Biochemist: A lone lysine stands out at this site, on a strand beside loops rich in glycine and proline. The target is a bacterial 3-keto-disaccharide hydrolase domain-containing protein, and the binder is a helical minibinder of 92 residues.

Target: MAGMHKQGQSDWSIANEVLTGKGVDGVAVTRAEFSSPFELQVWVKTIVNGNGGVLFNGGPGRVEIQCFNAPDSTNPTGSFYGITPAERVLSRDQEWFLLQIFNRGSSAEVLVNGEEVSRARNLKPPYRGSIGFQHHTPGGSIQYRAARLREIE

Starting binder: LEKLKKKVEESKRLPIKERLGYLGRLMLKIIRESKSKEEAVEKMRKIGERFIPNEKNREIMLKEVKHYLKKGDKNKAALAVAGNIILDELEN

Here is the predicted structure of the unmutated complex.
């Protein structure tokens, strides 16, 4: 995505409009910040047991929506990492899935392939920050495509 | 190294999940048998030269190995090697 920079030591590349993360842990982060409420959607593919996620809000209120399709994960795809796990597994490693995040500020809901898998409330402020795309997998990779954010009144 | 070549080739018949585990265990054994982190890194460098043709992917793999061994995480170091072998193959 245009207007991005990296945090950490991960290796990021763009080819055919696909953002690919490899290597040591890291995050590709938008330069722009976005305030709740908004809707964010992005196509994601985890590769070779890839682990990553989508980050929003900022500071102590930074939230990570997990993208991880290994069996028996305690925080499978769509989980609010460290807050609320996804209730269903609707995605597979090596296959594209659609992640949708409806950020309302102190609450949010996450859909995977059009179906709600998690929601959280009592999220901590601030409810503004950059969008991050995380890579966190030894030897694996993660891909992000067609990220779109729509601010809501 | 020739024994490893046969095992890596045979593993290609496995689904990715099973292959990652199989190769990961092979790499973990090599790392655990090494006398030092430096020796382990050098062995993984040679494995990379054999099984990860893309130079950039080899350097990424080694960066991961050094990172995880510095943290004392031999399992993740092994997975970094195993995963990058598979990842390089998928890209080619």
């Amino acid at each position: 995505m245009a207007g991005m920079h990296k945090q950490g030591q991960s290796d990021w590349s763009i080819a055919n409009e696909v953002l690919t993360g490899k290597g040591v842990d890291g995050v590709a982060v938008t330069r722009a910040e976005f305030s709740s409420p908004f809707e964010l959607q992005v196509w994601v593919k985890t590769i070779v047991n890839g682990n990553g996620g989508v980050l929003f809000n900022g500071g102590p209120g930074r939230v990570e929506i997990q993208c991880f399709n290994a069996p028996d994960s305690t925080n499978p795809t769509g989980s609010f990492y460290g807050i609320t796990p996804a209730e269903r597994v609707l995605s597979r490693d090596q296959e594209w899935f659609l992640l949708q995040i409806f950020n309302r500020g102190s609450s949010a809901e996450v859909l995977v392939n059009g179906e709600e898998v998690s929601r959280a409330r009592n999220l901590k402020p601030p409810y503004r920050g950059s969008i991050g795309f995380q890579h966190h997998t030894p030897g694996g990779s993660i891909q992000y495509r067609a990220a779109r954010l729509r601010e809501i009144e | 190294l020739e024994k490893l070549k046969k095992k890596v080739e045979e593993s290609k018949r496995l689904p990715i999940k099973e292959r990652l585990g199989y190769l990961g265990r092979l790499m973990l054994k090599i790392i655990r048998e090494s006398k030092s982190k430096e020796e382990a890194v050098e062995k993984m460098r040679k494995i990379g030269e054999r099984f990860i043709p893309n130079e950039k992917n080899r350097e990424i793999m080694l960066k991961e190995v050094k990172h995880y061994l510095k943290k004392g995480d031999k399992n993740k170091a092994a997975l970094a090697v195993a995963g990058n072998i598979i990842l390089d193959e998928l890209e080619n």

Structural biologist: That lysine is the target's Lys22. All the structures and binding effects here are computed, not measured.

Biochemist: The first step is I16V, in the binder's helix 2, where Ile16 rests against the target's Val48 and Gln94. What happens?

Structural biologist: It ranks about the same, so the starting design stays. Valine, one carbon shorter, keeps Val48 but loses Gln94, suggesting that the extra reach matters little.

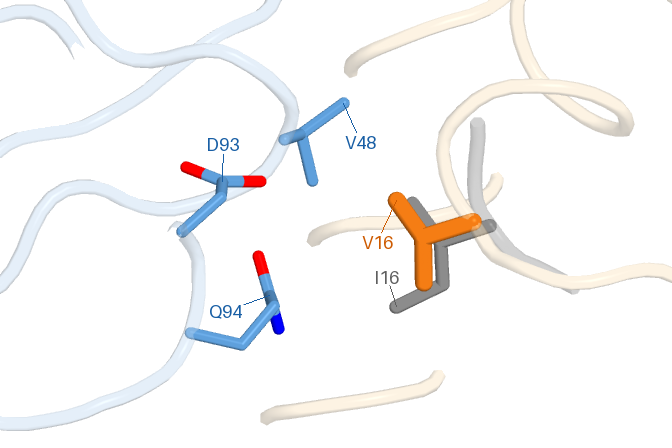
Close-up of I16V near the target's Val48, Asp93 and Gln94, with the old side chain gray, the new one orange and target residues blue. Here and below, any dashes link polar atoms that lie close in one sampled model; the text follows the consensus of the predictions, so the two can differ.

Biochemist: What about A80M? Ala80, in helix 5, only grazes the target's Pro138 and Gly139.

Structural biologist: That is expected to hurt, and is dropped. The binder adopts a different pose, with Met80 against the target's Trp43. A long side chain probably lacks room in the original arrangement.

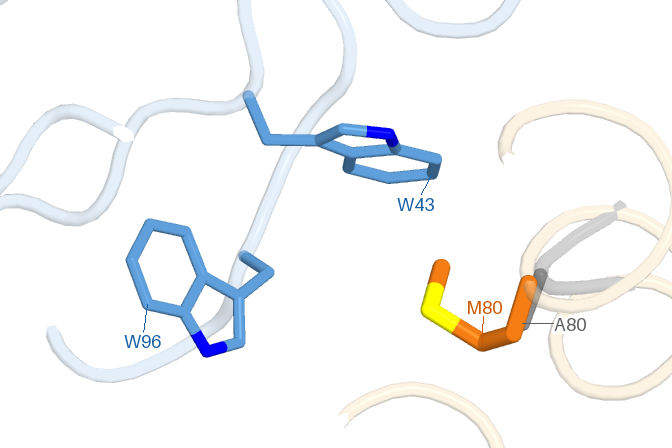
A80M with the target's Trp43 and Trp96, the old binder overlaid on the new pose.

Biochemist: Also in helix 5, Glu91 forms a salt bridge with the target's Lys22. How does E91Q fare?

Structural biologist: It is predicted to destabilize the complex, so glutamate stays. Gln91 hardly meets Lys22. The two side chains are similar in size, which points to the negative charge as the useful feature.

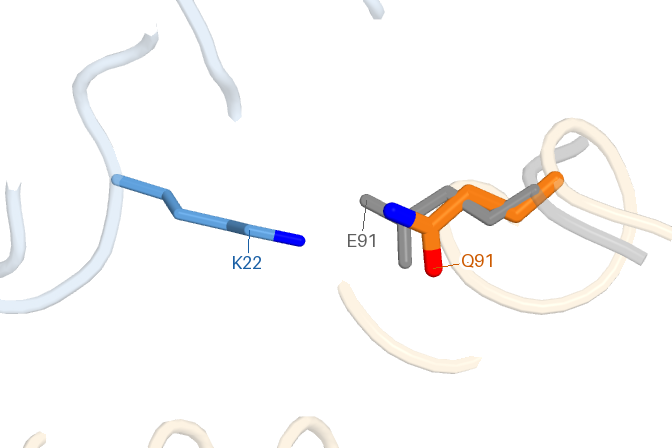
E91Q beside the target's Lys22.

Biochemist: In helix 4, Ile60 lies against the target's Asp11 and Lys22. What does I60M do?

Structural biologist: It ranks far worse and is discarded. Met60 touches Lys22 and Gly23 but leaves Asp11. Both residues are hydrophobic, so the likely issue is shape: flexible methionine may fill this space less well than branched isoleucine.

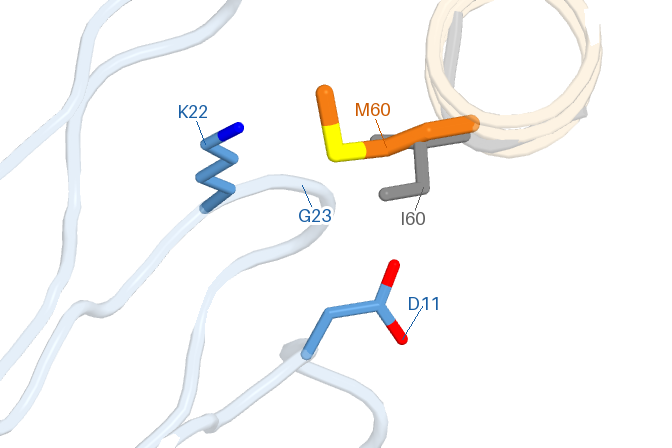
I60M with the target's Asp11, Lys22 and Gly23.

Biochemist: And N84A, where Asn84 of helix 5 just brushes the target's Gly139?

Structural biologist: The predicted effect is neutral, and it is not adopted. Alanine makes the same faint contact, so the amide seems to contribute little.

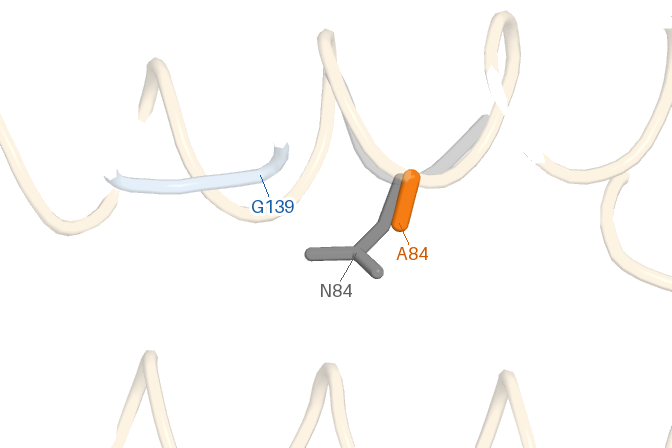
N84A near the target's Gly139.

Biochemist: Now A80L and L87R come together in helix 5. Ala80 skirts the target's Pro138 and Gly139, while Leu87 leans on its Lys22 and Ser141.

Structural biologist: The pair is predicted to destabilize the complex severely, and neither is kept. No reliable pose emerges. Leucine could crowd position 80, or arginine could be repelled by Lys22, but their effects cannot be separated.

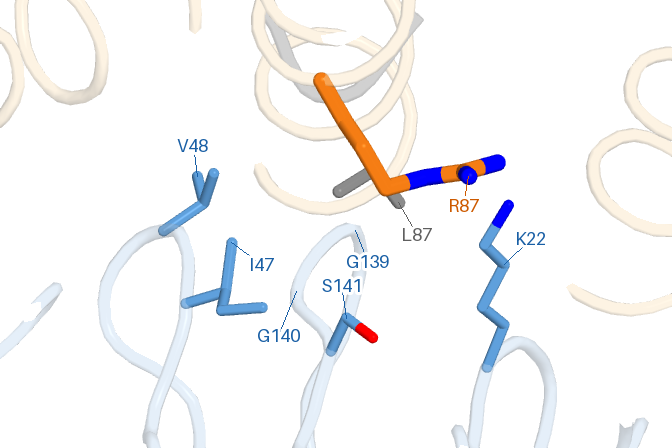
L87R overlaid on the earlier pose, with target residues including Lys22, Ile47, Val48 and Ser141.

Biochemist: Asn57, in helix 4, hydrogen-bonds to the target's Lys22. What comes of N57F?

Structural biologist: It is expected to hurt badly, so it is set aside. The binder's placement becomes uncertain. Phenylalanine has no side-chain oxygen to accept the lysine's hydrogen bond, and its ring may also be too bulky.

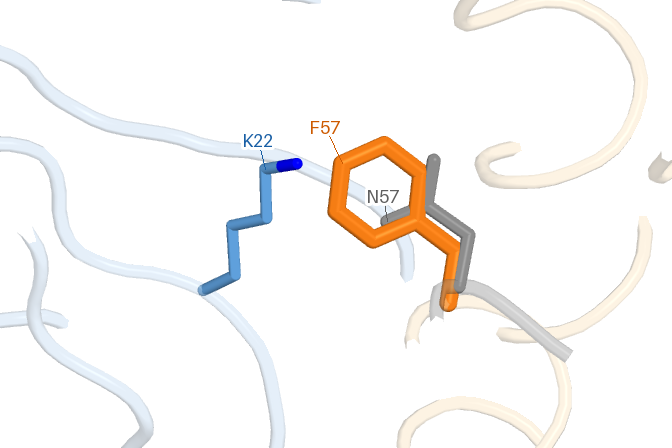
N57F overlaid on the earlier pose, beside the target's Lys22.

Biochemist: How about I60V, at the isoleucine touching the target's Asp11 and Lys22?

Structural biologist: This ranks worse, leaving the starting design in place. Val60 retains Asp11 but loses Lys22. Branching alone seems insufficient without the length to reach both.

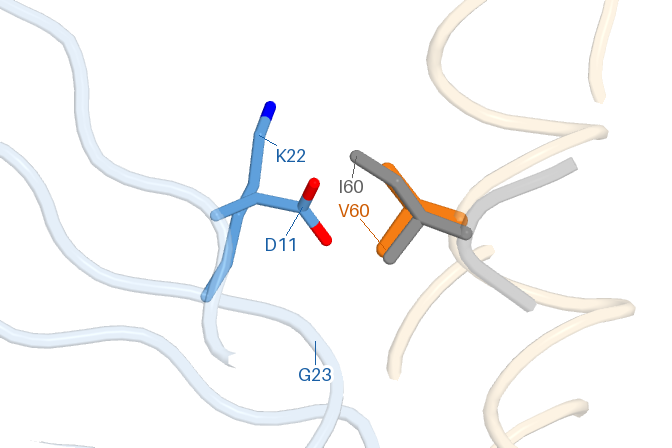
I60V with the target's Asp11, Lys22 and Gly23.

Biochemist: Back in helix 2, Lys17 sits against the target's Pro71. What does K17R change?

Structural biologist: It is predicted to stabilize the complex, and becomes the best design so far. Arg17 also lies against Pro71, so the contacts don't explain the gain. Its broad, flat guanidinium group may cover the proline ring better.

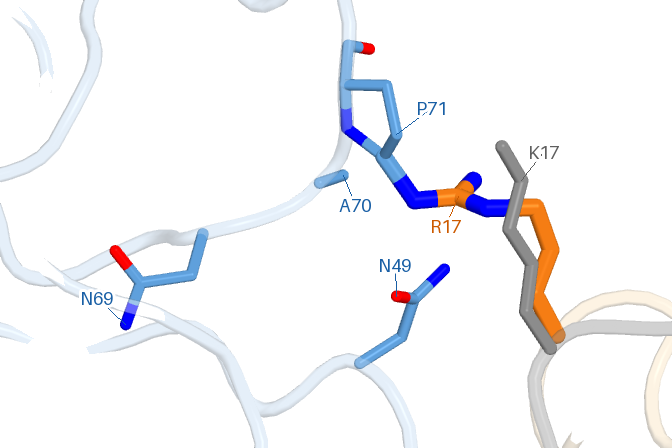
K17R with the target's Asn49, Asn69, Ala70 and Pro71.

Biochemist: On that design, take H67Q with A80S. His67 of helix 4 contacts the target's Val24, and Ala80 lightly touches its Pro138 and Gly139.

Structural biologist: Together they rank far worse, and both are dropped. Gln67 and Ser80 keep those same neighbours, but a salt bridge from the binder's Lys63 to the target's Asp11 disappears. Helix 4 may sit less well, though this step cannot say which replacement is responsible.

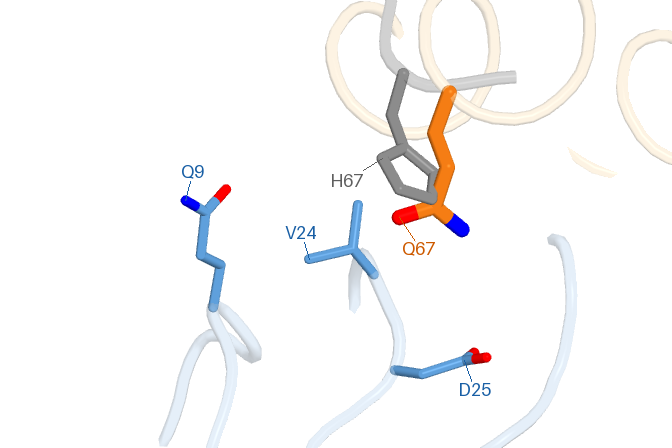
H67Q with the target's Gln9, Val24 and Asp25.

Biochemist: What about N57Q with L79Y? Asn57 has its hydrogen bond to the target's Lys22, and Leu79 of helix 5 rests on the target's Pro138.

Structural biologist: The combination is expected to help, and both join Arg17 in the best design so far. Gln57 preserves the hydrogen bond, as phenylalanine could not, while Tyr79 only skims Pro138 and Gly139. Farther away, Arg17 gains contact with the target's Ala70 and a salt bridge to its Asp93. The binder may have settled a little differently, but neither replacement can take the credit alone.

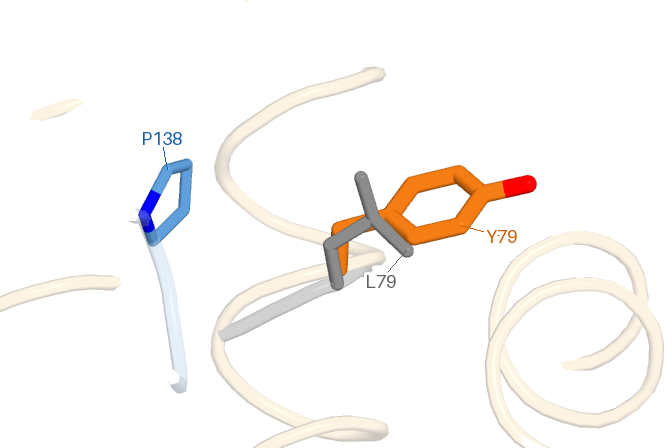
L79Y beside the target's Pro138.

Biochemist: In this design Ala80 sits more snugly against the target's Pro138. What does A80S do by itself?

Structural biologist: Its rank is essentially unchanged, so alanine stays. Ser80 makes only glancing contact with Pro138 and Gly139, and a small side chain appears to be tolerated. That casts suspicion on H67Q in the earlier pair, although the background has since changed.

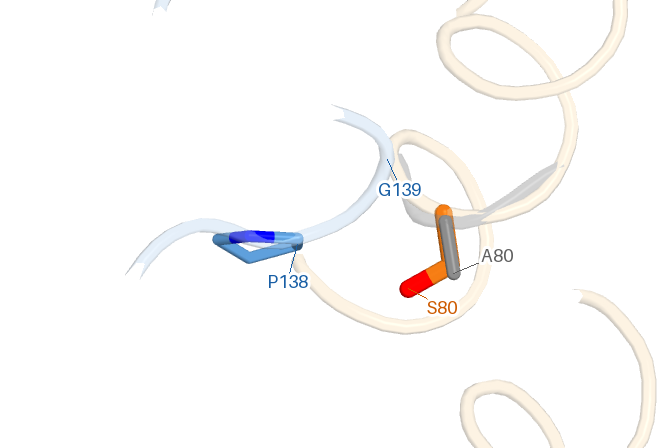
A80S near the target's Pro138 and Gly139.

Biochemist: And I60A, shortening the side chain that meets the target's Asp11 and Lys22?

Structural biologist: It is predicted to destabilize the complex and is not carried forward. Ala60 has no lasting contact with the target. The binder's Leu87 picks up Gly140, but Gln57 loses its hydrogen bond to Lys22, and Lys63 loses both Asp11 and the backbone of Gln9. Isoleucine probably seats helix 4 so that its polar neighbours can reach their partners.

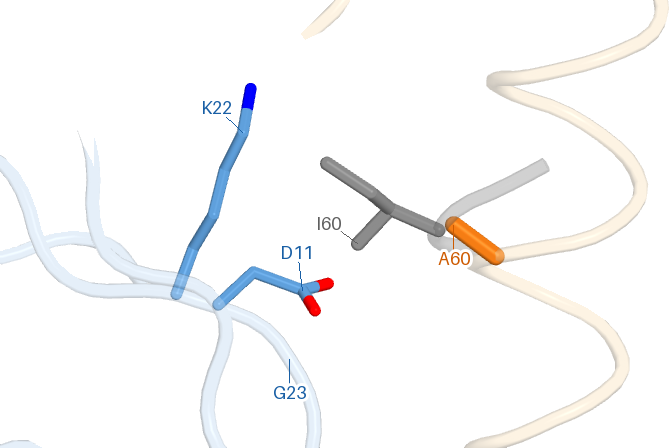
I60A with the target's Asp11, Lys22 and Gly23.

Biochemist: N84T and L90F are paired in helix 5. Asn84 is at the fringe of the target's Gly139, and Leu90 brushes its Ile47, Val48 and Gln94.

Structural biologist: These are expected to hurt a great deal, and neither stays. Thr84 remains marginal, while Phe90 presses against Val48. The binder's Arg17 gains a hydrogen bond to the backbone of Pro71 but loses Asn49, Ala70 and Asp93. The larger ring may disturb that region, though threonine could also contribute.

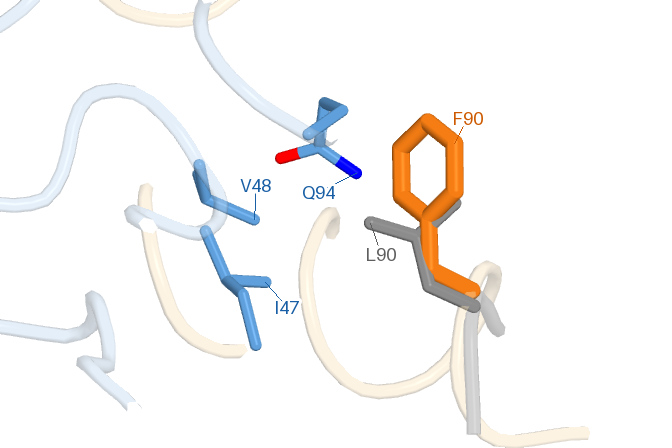
L90F with the target's Ile47, Val48 and Gln94.

Biochemist: Glu64, in helix 4, lies along the target's Gly23 and Val24 and hydrogen-bonds to the backbone of Gly139. What follows from E64R?

Structural biologist: It ranks far worse and is discarded. The prediction settles on no dependable pose. Glutamate can accept a hydrogen bond from a backbone NH, whereas arginine's side chain is a donor, and it is also larger and oppositely charged. Any of these differences could spoil the fit.

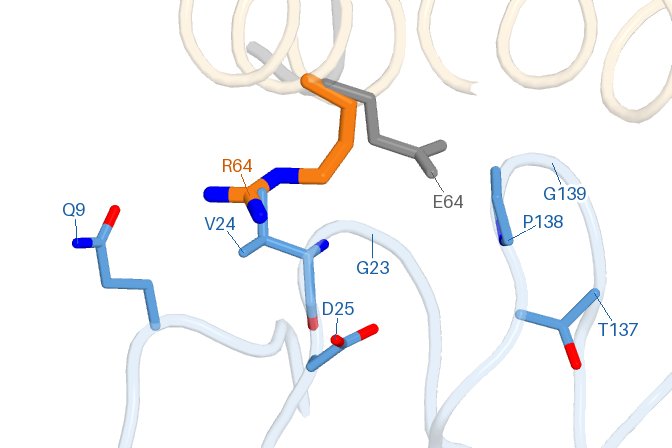
E64R overlaid on the earlier pose, with target residues including Gly23, Val24, Pro138 and Gly139.

Biochemist: In helix 5, Lys76 touches the target's Pro138. How does K76E turn out?

Structural biologist: It is predicted to stabilize the complex, making this the best design so far. Glu76 still touches Pro138. Elsewhere, the binder's Arg17 adds a hydrogen bond to the backbone of Val48, and Leu87 trades Lys22 for Gly140. Glutamate gains no salt bridge to the target, so the benefit may be indirect, through a small shift in seating.

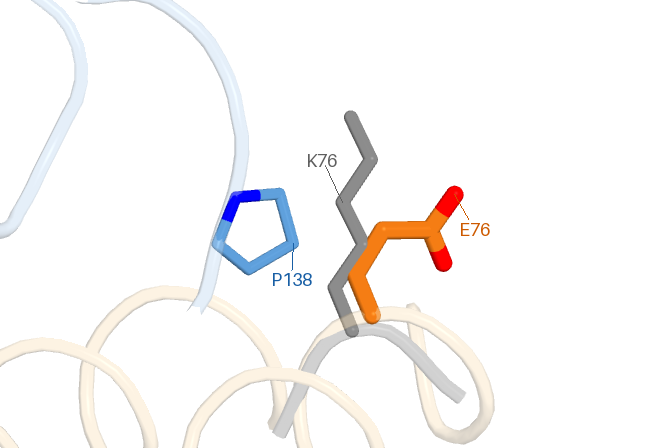
K76E beside the target's Pro138.

Biochemist: Which design comes out best overall?

Structural biologist: The one carrying K17R, N57Q, K76E and L79Y. It ranks far better than the start, and its interface is predicted with confidence.

Final binder: LEKLKKKVEESKRLPIRERLGYLGRLMLKIIRESKSKEEAVEKMRKIGERFIPNEKQREIMLKEVKHYLKKGDKNEAAYAVAGNIILDELEN

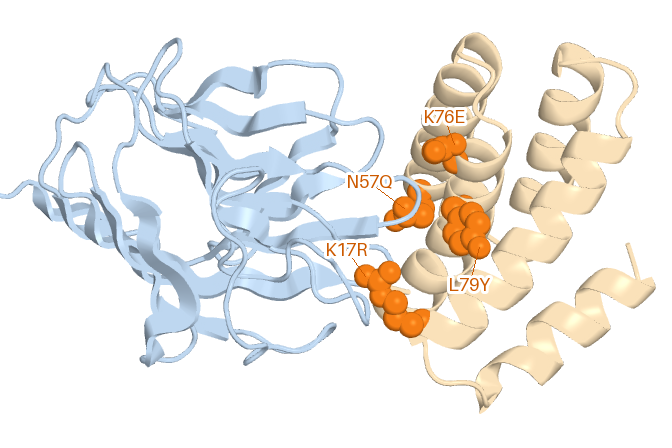
The whole final complex, with the target pale blue, the binder pale orange and the side chains that differ from the start as orange spheres.

Biochemist: So what does this target want from a binder?

Structural biologist: Around the target's Lys22, the predictions favor an amide at binder position 57, a negative charge at 91, and isoleucine at 60 spanning Lys22 and Asp11. Along helix 4, they favor keeping Glu64 for the backbone of Gly139, Lys63 for Gln9 and Asp11, and probably His67 against Val24.

The target's Val48 is covered by the binder's aliphatic Ile16, Leu20, Ile86 and Leu87, with valine tolerated at 16. Nearby, arginine is favored at 17, where it reaches the target's Val48, Asn49, Ala70, Pro71 and Asp93. The target's Pro138 meets the binder's Tyr68 and position 76, where glutamate is preferred to lysine, and position 80 seems best kept small.

The predictions disfavor phenylalanine at 57, methionine or shorter side chains at 60, arginine at 64, methionine at 80 and loss of the charge at 91. Arginine at 87 and phenylalanine at 90 deserve caution, though each appears only alongside another replacement.